# Shaping a nanobody against a DUF3791 protein

The target is a small DUF3791 domain-containing protein from Bacteroidales. Its site is mostly helical, mixing aromatic and aliphatic side chains with acidic and basic ones.

Target sequence: MTREHVEYITAVIGTLSLMLGVSSSCIYNRINAAGIIDGYLVKCYDVLHTFSLEYVAQDIIDIMKRKGLEIC

Starting nanobody: QVKLEESGGGSVQAGGSLRLSCAASGHSSDFLSMGWFRQVPGKEREGVARIRISDGRTWYADSVRDRFTISQDNAKNTVYLQMNSLKLEDTAIYYCTLLILSGWDDISGEPVWGQGTQVTVSS

Computed backbone of the complex, before any changes:
Amino acid sequence: MTREHVEYITAVIGTLSLMLGVSSSCIYNRINAAGIIDGYLVKCYDVLHTFSLEYVAQDIIDIMKRKGLEIC
Amino acid sequence: QVKLEESGGGSVQAGGSLRLSCAASGHSSDFLSMGWFRQVPGKEREGVARIRISDGRTWYADSVRDRFTISQDNAKNTVYLQMNSLKLEDTAIYYCTLLILSGWDDISGEPVWGQGTQVTVSS
Repeated sequence: MTREHVEYITAVIGTLSLMLGVSSSCIYNRINAAGIIDGYLVKCYDVLHTFSLEYVAQDIIDIMKRKGLEIC
Repeated sequence: QVKLEESGGGSVQAGGSLRLSCAASGHSSDFLSMGWFRQVPGKEREGVARIRISDGRTWYADSVRDRFTISQDNAKNTVYLQMNSLKLEDTAIYYCTLLILSGWDDISGEPVWGQGTQVTVSS
């Protein structure tokens, strides 16, 4: 995982924290347990990083809902 | 293996319109979203528009907002990019993209890229 990936993941989690009003550590733990960090954010980085953080954060909310999981 | 077939590129004068199409081969409930990138030679690819397959929610780059419209025909696994009021700076190679998100416990994302289609806008 590169520095660019780490910075991107941090920005997305921060955006989710602002959108949902919950802590970044809770968001990280939940989405990481769902495989979103490595399987989505890292694997699809080249497509995702050019879109807005809010659009990608909404994708994550919808992916978690599709899986029947709560973010926090 | 999923493949993307792009069509609709070409040359047009500024102020004109073009409509791009991108069809995904095969069928999968794992299709998350489809969209378009563009690349001017010597520059990085930039996102243009994206549509989430499940609900039709769209995103647009600021540079194309209100001029470009992305839409889908789910029966054909096809997305369209209607490009209106074209400008010289819209000249680029346009790439269709598809994000596939498979797996339940271990999510595995897979980006698929088209071969690209040239759009040329002249004065």

All structures and binding effects here were computed, and only experiments could confirm them. Numbering runs sequentially along each chain, without an antibody numbering scheme. Mutations always belong to the nanobody, and each design was compared with the parent sequence, the best so far.

## CDR1 and the CDR3 loop

When Leu32→Phe and Ser108→Asn were introduced into the starting nanobody, predicted binding improved. Leu32 had packed only against target Tyr40, whereas the larger ring also reached target Asp59, Ile63 and Arg66. Asn108 kept serine's hydrogen bond to target Lys43. Broader packing plausibly helped, though neither mutation was tested alone. Both entered the parent sequence.

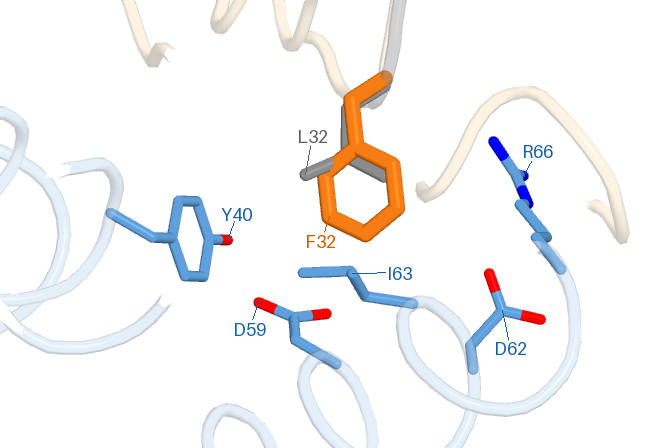
Leu32→Phe near target Tyr40, Ile63 and Arg66, with the old side chain gray, the new one orange and target residues blue. The close-ups each come from a single predicted structure, whose polar contacts are dashed; only those that persist from model to model count as bonds in the text.

The binder with Phe32→Met and Gly109→His was a weaker predicted hit than the parent. Methionine no longer reached target Arg66, and histidine lost the hydrogen bonds that glycine's backbone had made to target Gly39 and Lys43. A bulky residue may not fit so close to the target helix.

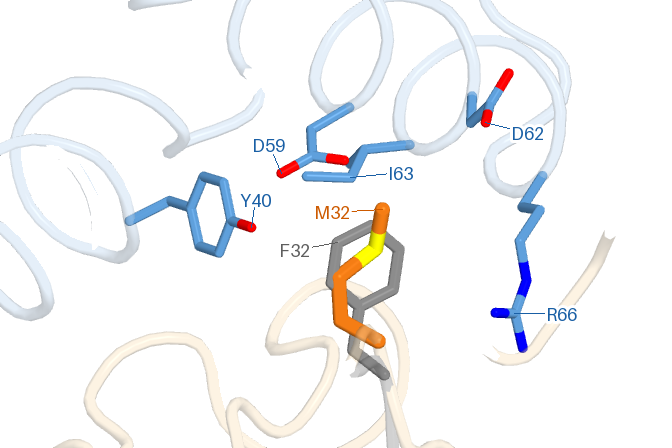
Phe32→Met near target Tyr40, Ile63 and Arg66.

The Arg57→His, Asp106→Glu mutant was classed as neutral for predicted affinity. His57 kept the backbone hydrogen bond to target Tyr55 but lost arginine's packing, while the longer Glu106 settled against target Gly35. The parent was retained.

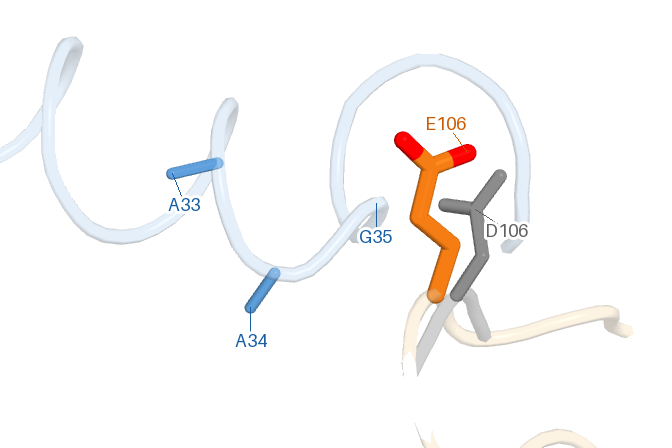
Asp106→Glu beside target Ala33, Ala34 and Gly35.

## CDR2 and the charged residues

With Arg50→Ser, Arg52→Trp, Arg57→Lys and Thr97→Leu, predicted binding declined. Both Arg50 and Arg52 had formed salt bridges with target Asp59, and both bridges disappeared. Lys57 paired with target Asp59 and Asp62, Trp52 hydrogen-bonded to that same Asp59, and Leu97 packed on target Val47. These gains apparently could not offset the losses, which included much of Phe32's packing.

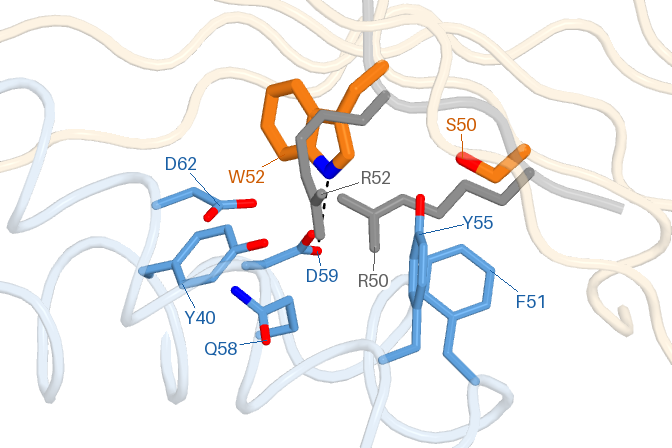
Arg52→Trp and Arg50→Ser near target Phe51, Tyr55 and Asp59.

The binder carrying Ser54→Glu and Thr58→Met was predicted to be comparable to the parent. Glu54 replaced a hydrogen bond to target Arg66 with a salt bridge, but Phe32 lost contact with that arginine. Position 58 only grazed target Tyr55 either way. A new charge pair need not bring a net gain.

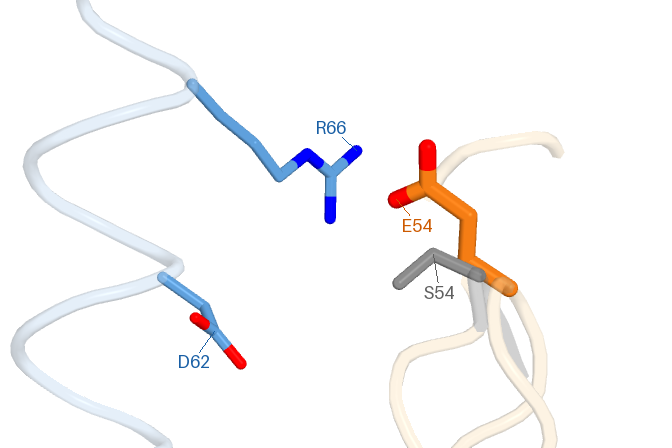
Ser54→Glu near target Asp62 and Arg66.

## Backbone contacts on both sides of the site

Ile107→Glu with Gly109→Arg was classed as reducing predicted affinity. Glu107 gained a salt bridge to target Lys43 but gave up packing on target Ile36, Ile63 and Lys67 and a backbone bond to target Ala34. Arg109, like histidine before it, lost glycine's hydrogen bonds. One charge pair was probably poor compensation.

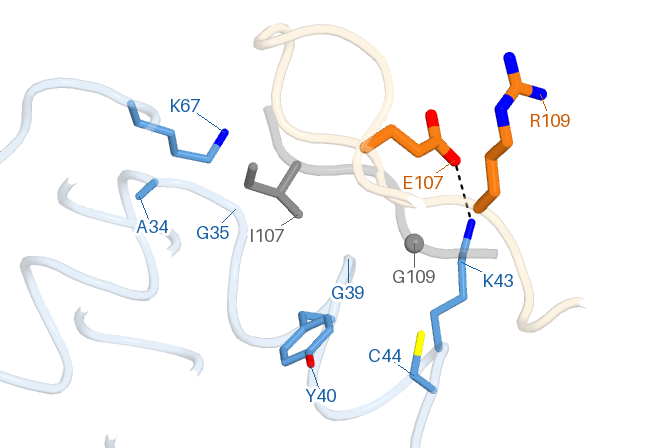
Ile107→Glu and Gly109→Arg near target Ala34, Gly39, Lys43 and Lys67.

When Arg57→Gly was introduced alone, predicted binding improved. The hydrogen bond to target Tyr55 survived because it used the backbone, and Arg52 now packed on and hydrogen-bonded to that tyrosine. Glycine's conformational freedom may have let CDR2 sit more comfortably, despite lost contacts from Phe32 and Ser54 to target Arg66. This design became the parent.

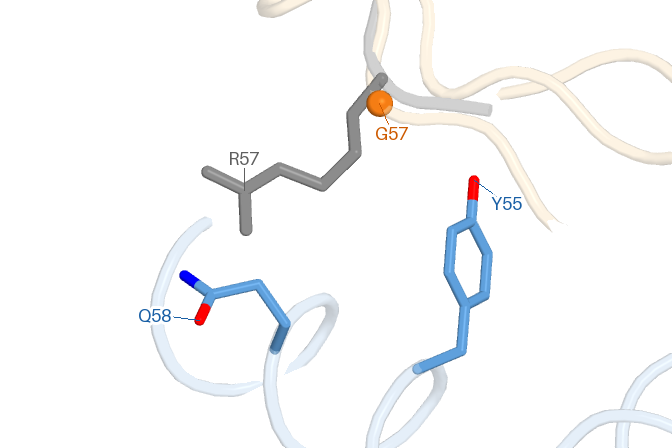
Arg57→Gly beside target Tyr55 and Gln58.

## The aromatic and aliphatic surface

The binder with Gly57→Val, Trp59→Ala, Leu99→Lys and Ile107→Val was a far weaker predicted hit. No reliable complex emerged, so its contacts could not be read. In the parent, Trp59 covered target Phe51 and Tyr55, and Leu99 lay against target Tyr40, Cys44 and Val47. Removing a large ring and placing a charge on this nonpolar surface could both be costly.

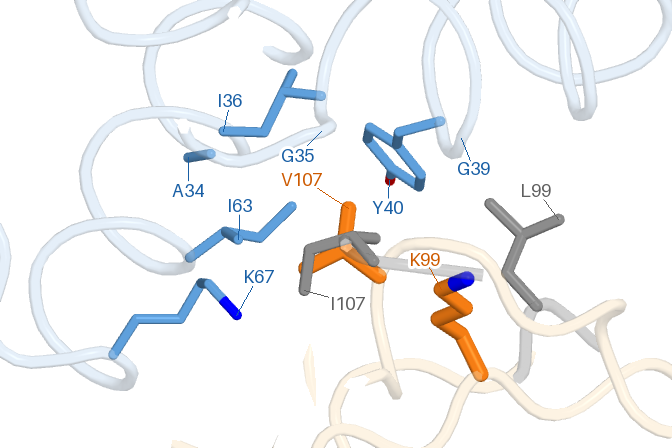
Ile107→Val and Leu99→Lys, with target Ile36, Tyr40, Ile63 and Lys67.

The Arg50→Gln, Asp55→Pro, Trp59→Leu, Leu99→Phe mutant was classed as greatly reducing predicted affinity. Its placement on the target was also uncertain. Arg50 and Trp59 had both packed on target Phe51 and Tyr55. Both severe declines involved replacing Trp59 and Leu99, which suggests that they matter without isolating either.

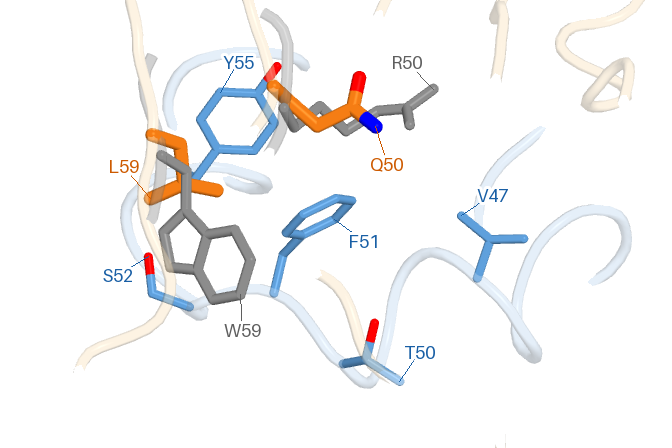
Trp59→Leu and Arg50→Gln near target Thr50, Phe51 and Tyr55.

## Around target Ala34 and Asp62

When Ile107→Val was introduced by itself, predicted binding held steady. Isoleucine's packing on target Ile63 and Lys67 gave way to packing on target Ile36 and a backbone bond to target Ala34. Valine alone was therefore unlikely to explain the earlier steep decline.

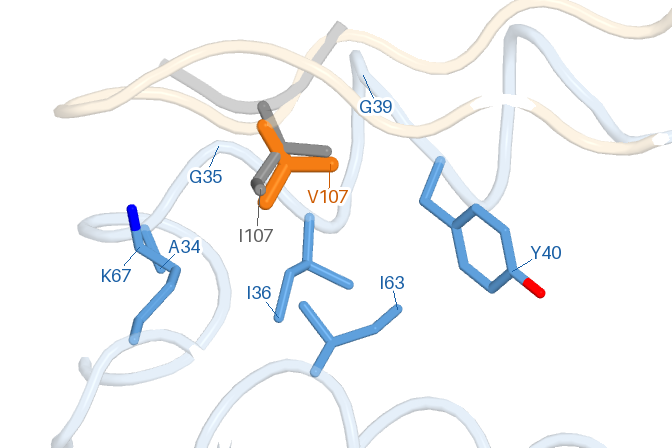
Ile107→Val among target Ala34, Ile36, Ile63 and Lys67.

The binder with Asp106→Ala was a comparable predicted hit. Aspartate had only brushed target Gly35, and alanine made similarly faint contact there and with target Ala34, so the acidic group seemed dispensable.

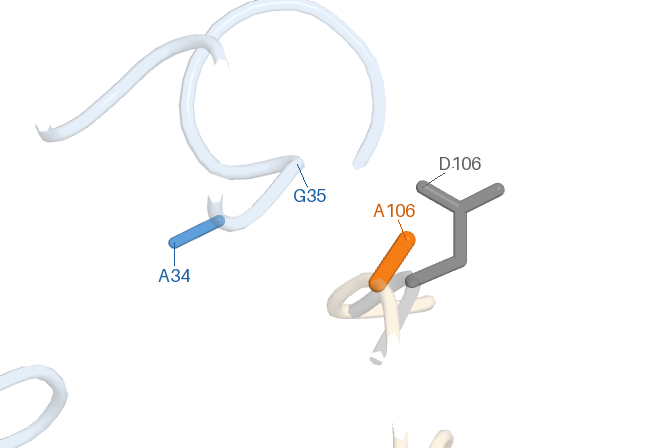
Asp106→Ala beside target Ala34 and Gly35.

Asp55→Asn was classed as neutral for predicted affinity. It turned a close approach between like charges into a hydrogen bond with target Asp62. That looks favorable, and the contacts do not explain the lack of benefit. The parent stayed unchanged.

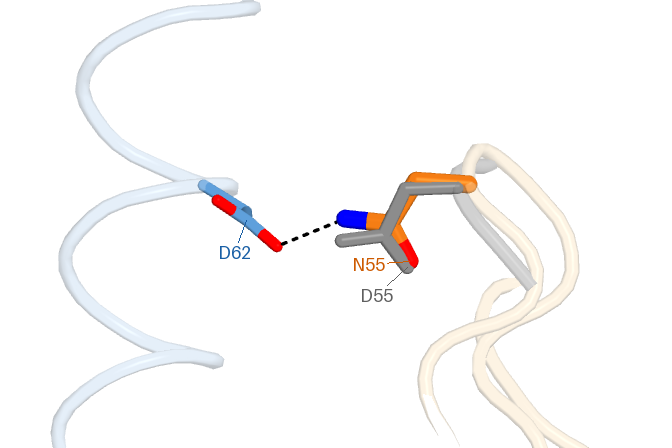
Asp55→Asn beside target Asp62.

## CDR3 packing and the CDR2 backbone

When Asp30→Asn, Trp104→Gly, Ile107→Val and Pro111→Val were introduced together, predicted binding improved. Val111 packed on target Cys44 and Val47, which proline had scarcely touched, although Leu99 withdrew from both. Gly104 shed tryptophan's packing on target Arg66 and Lys67 but kept the backbone bond to the lysine, and Asp105 added another. Val107 again bonded to target Ala34, while position 30 made no steady contact. CDR3 may have seated better overall, but no single mutation could be credited. All four were carried forward.

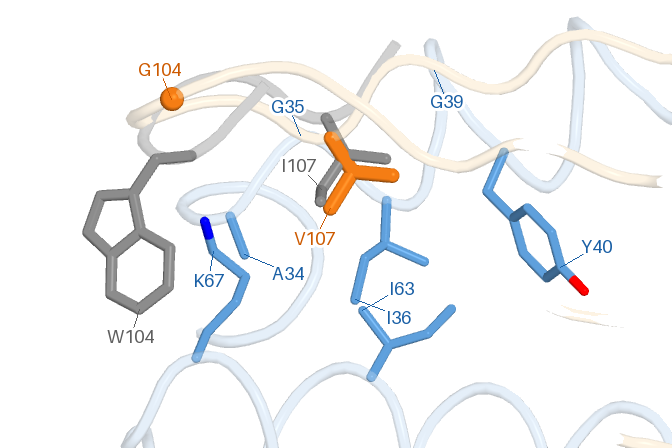
Ile107→Val and Trp104→Gly near target Ala34, Ile36 and Lys67.

The binder with Gly57→Glu was a weaker predicted hit. The backbone bond to target Tyr55 persisted, but Trp59 lost its packing on target Thr50. Losing glycine's flexibility, or adding an acid near an acidic helix, may have been responsible.

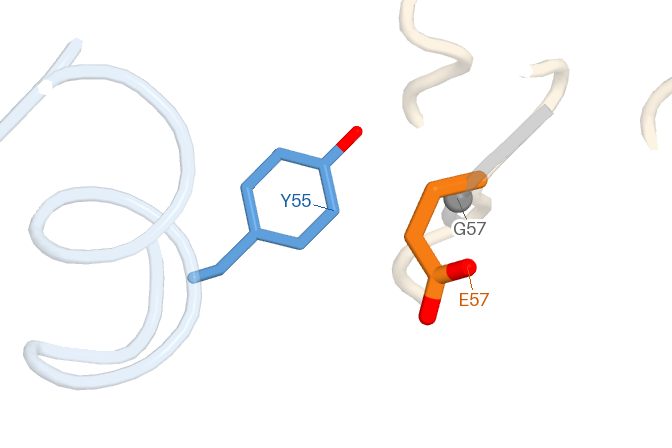
Gly57→Glu beside target Tyr55.

The Ser29→Leu, Gly57→Lys, Asp106→Val, Val111→Thr mutant was classed as reducing predicted affinity. Leu29 made no steady contact, and Val106 loosened the packing on target Gly35. Lys57 and Thr111 kept their predecessors' contacts. The contacts explain little here, although glycine had again been lost at position 57.

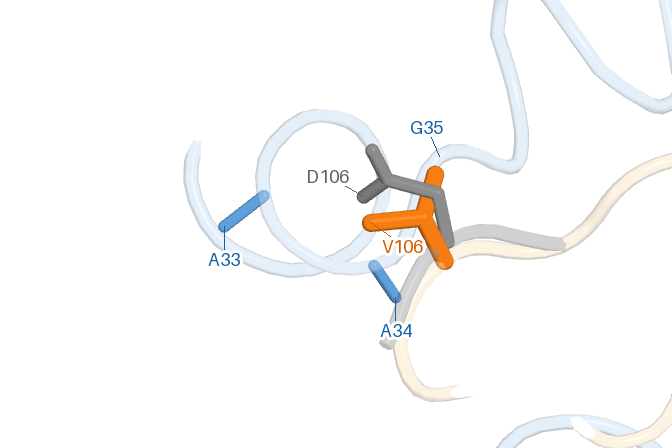
Asp106→Val beside target Ala33, Ala34 and Gly35.

## Around target Tyr40 and Ile63

With Phe32→His, Asp105→Arg, Gly109→Ala and Val111→Pro, predicted binding declined. His32 added hydrogen bonds to target Tyr40 and Asp59, and the small Ala109 preserved glycine's backbone bonds. However, Arg105 lost the bond to target Lys67, and Pro111 gave up close packing on target Cys44 and Val47. Those losses may have outweighed the gains.

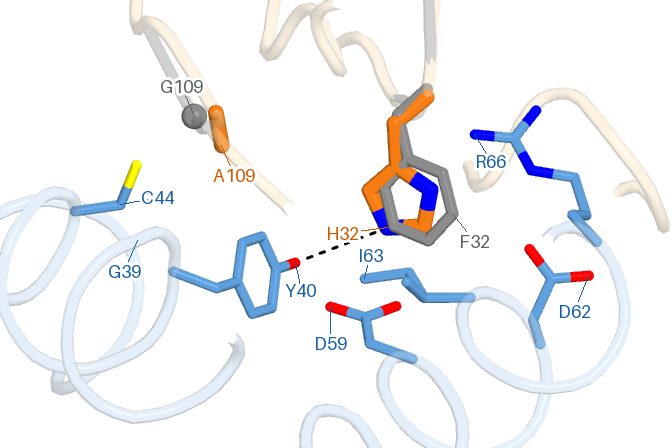
Phe32→His and Gly109→Ala near target Gly39, Tyr40 and Asp59.

The binder with Phe32→Trp, Ser54→Arg, Gly109→Ala and Glu110→Asp was a weaker predicted hit. Trp32 kept phenylalanine's packing and hydrogen-bonded to target Tyr40, Ala109 retained the backbone bonds, and Asp110 gained a salt bridge to target Lys43. Arg54, however, lost serine's hydrogen bond to target Asp62 and approached target Arg66, a possible source of repulsion.

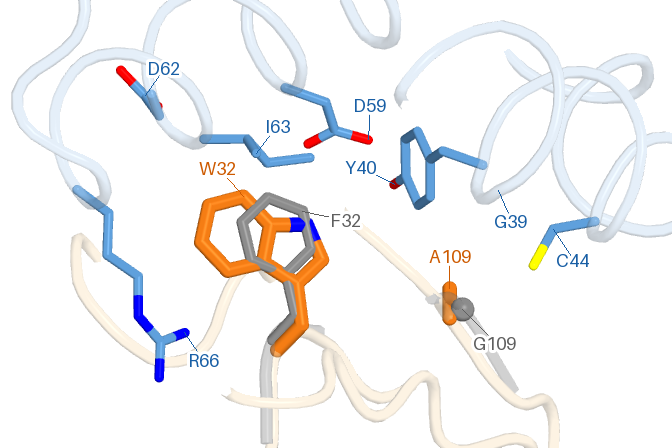
Phe32→Trp and Gly109→Ala near target Gly39, Tyr40, Asp62 and Ile63.

The Phe32→Val, Trp59→Arg, Leu101→Met, Gly104→Asp mutant was classed as reducing predicted affinity. Val32 touched target Tyr40 but lost target Asp62. Arg59 still lay on target Phe51 and Tyr55, trading packing on target Thr50 for a hydrogen bond. Met101 added contacts with target Ile36 and Arg66, and Asp104 kept the backbone bond to target Lys67. Losing two aromatic rings was a plausible cost.

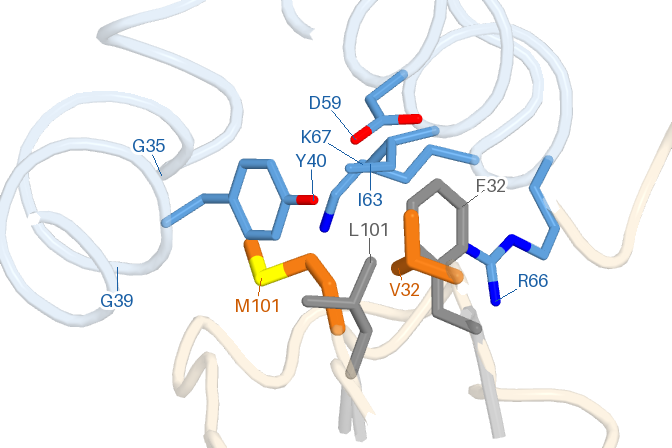
Leu101→Met and Phe32→Val near target Tyr40, Asp59, Ile63 and Arg66.

## What the predictions favor

The best design carried Asp30→Asn, Leu32→Phe, Trp104→Gly, Ile107→Val, Ser108→Asn, Pro111→Val and Arg57→Gly. It had a confidently modelled interface and far better predicted binding than the starting nanobody.

Final sequence: QVKLEESGGGSVQAGGSLRLSCAASGHSSNFFSMGWFRQVPGKEREGVARIRISDGGTWYADSVRDRFTISQDNAKNTVYLQMNSLKLEDTAIYYCTLLILSGGDDVNGEVVWGQGTQVTVSS

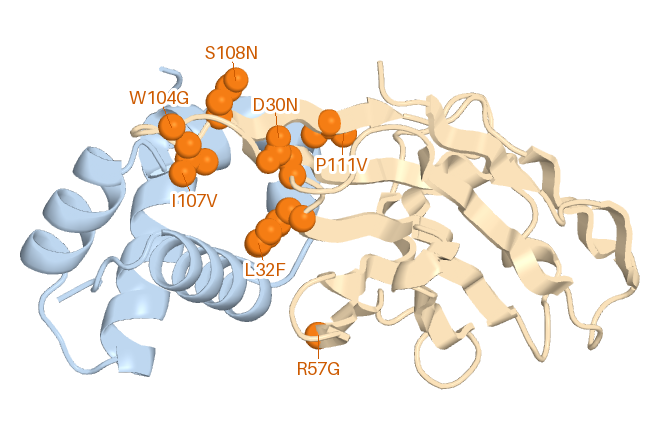
The final complex, with the target pale blue, the nanobody pale orange and side chains that differ from the start as orange spheres.

The predictions favor broad nonpolar coverage. Phe37, Trp59, Val111 and Trp113 together cover target Cys44, Val47, Thr50, Phe51 and Tyr55, while Phe32, Leu99 and Leu101 cover target Tyr40 and Ile63. Arginines suit positions 50 and 52, where they lie along target Tyr55 and Arg52 pairs with target Asp59. Small polar residues at 54 and 108 supply hydrogen bonds to target Asp62 and Lys43.

Backbone contacts carry much of the rest. The predictions favor glycine at 57 and 109, and a branched nonpolar residue at 107, within a CDR3 that hydrogen-bonds to target Ala34, Gly39, Lys43 and Lys67. Positions 55 and 106 tolerated some variation.

The changes to avoid, mostly inferred from combined mutations, are bulky residues at 109, glutamate at 57, arginine at 54, replacing Trp59 and Leu99 together, and giving up established packing for a new salt bridge.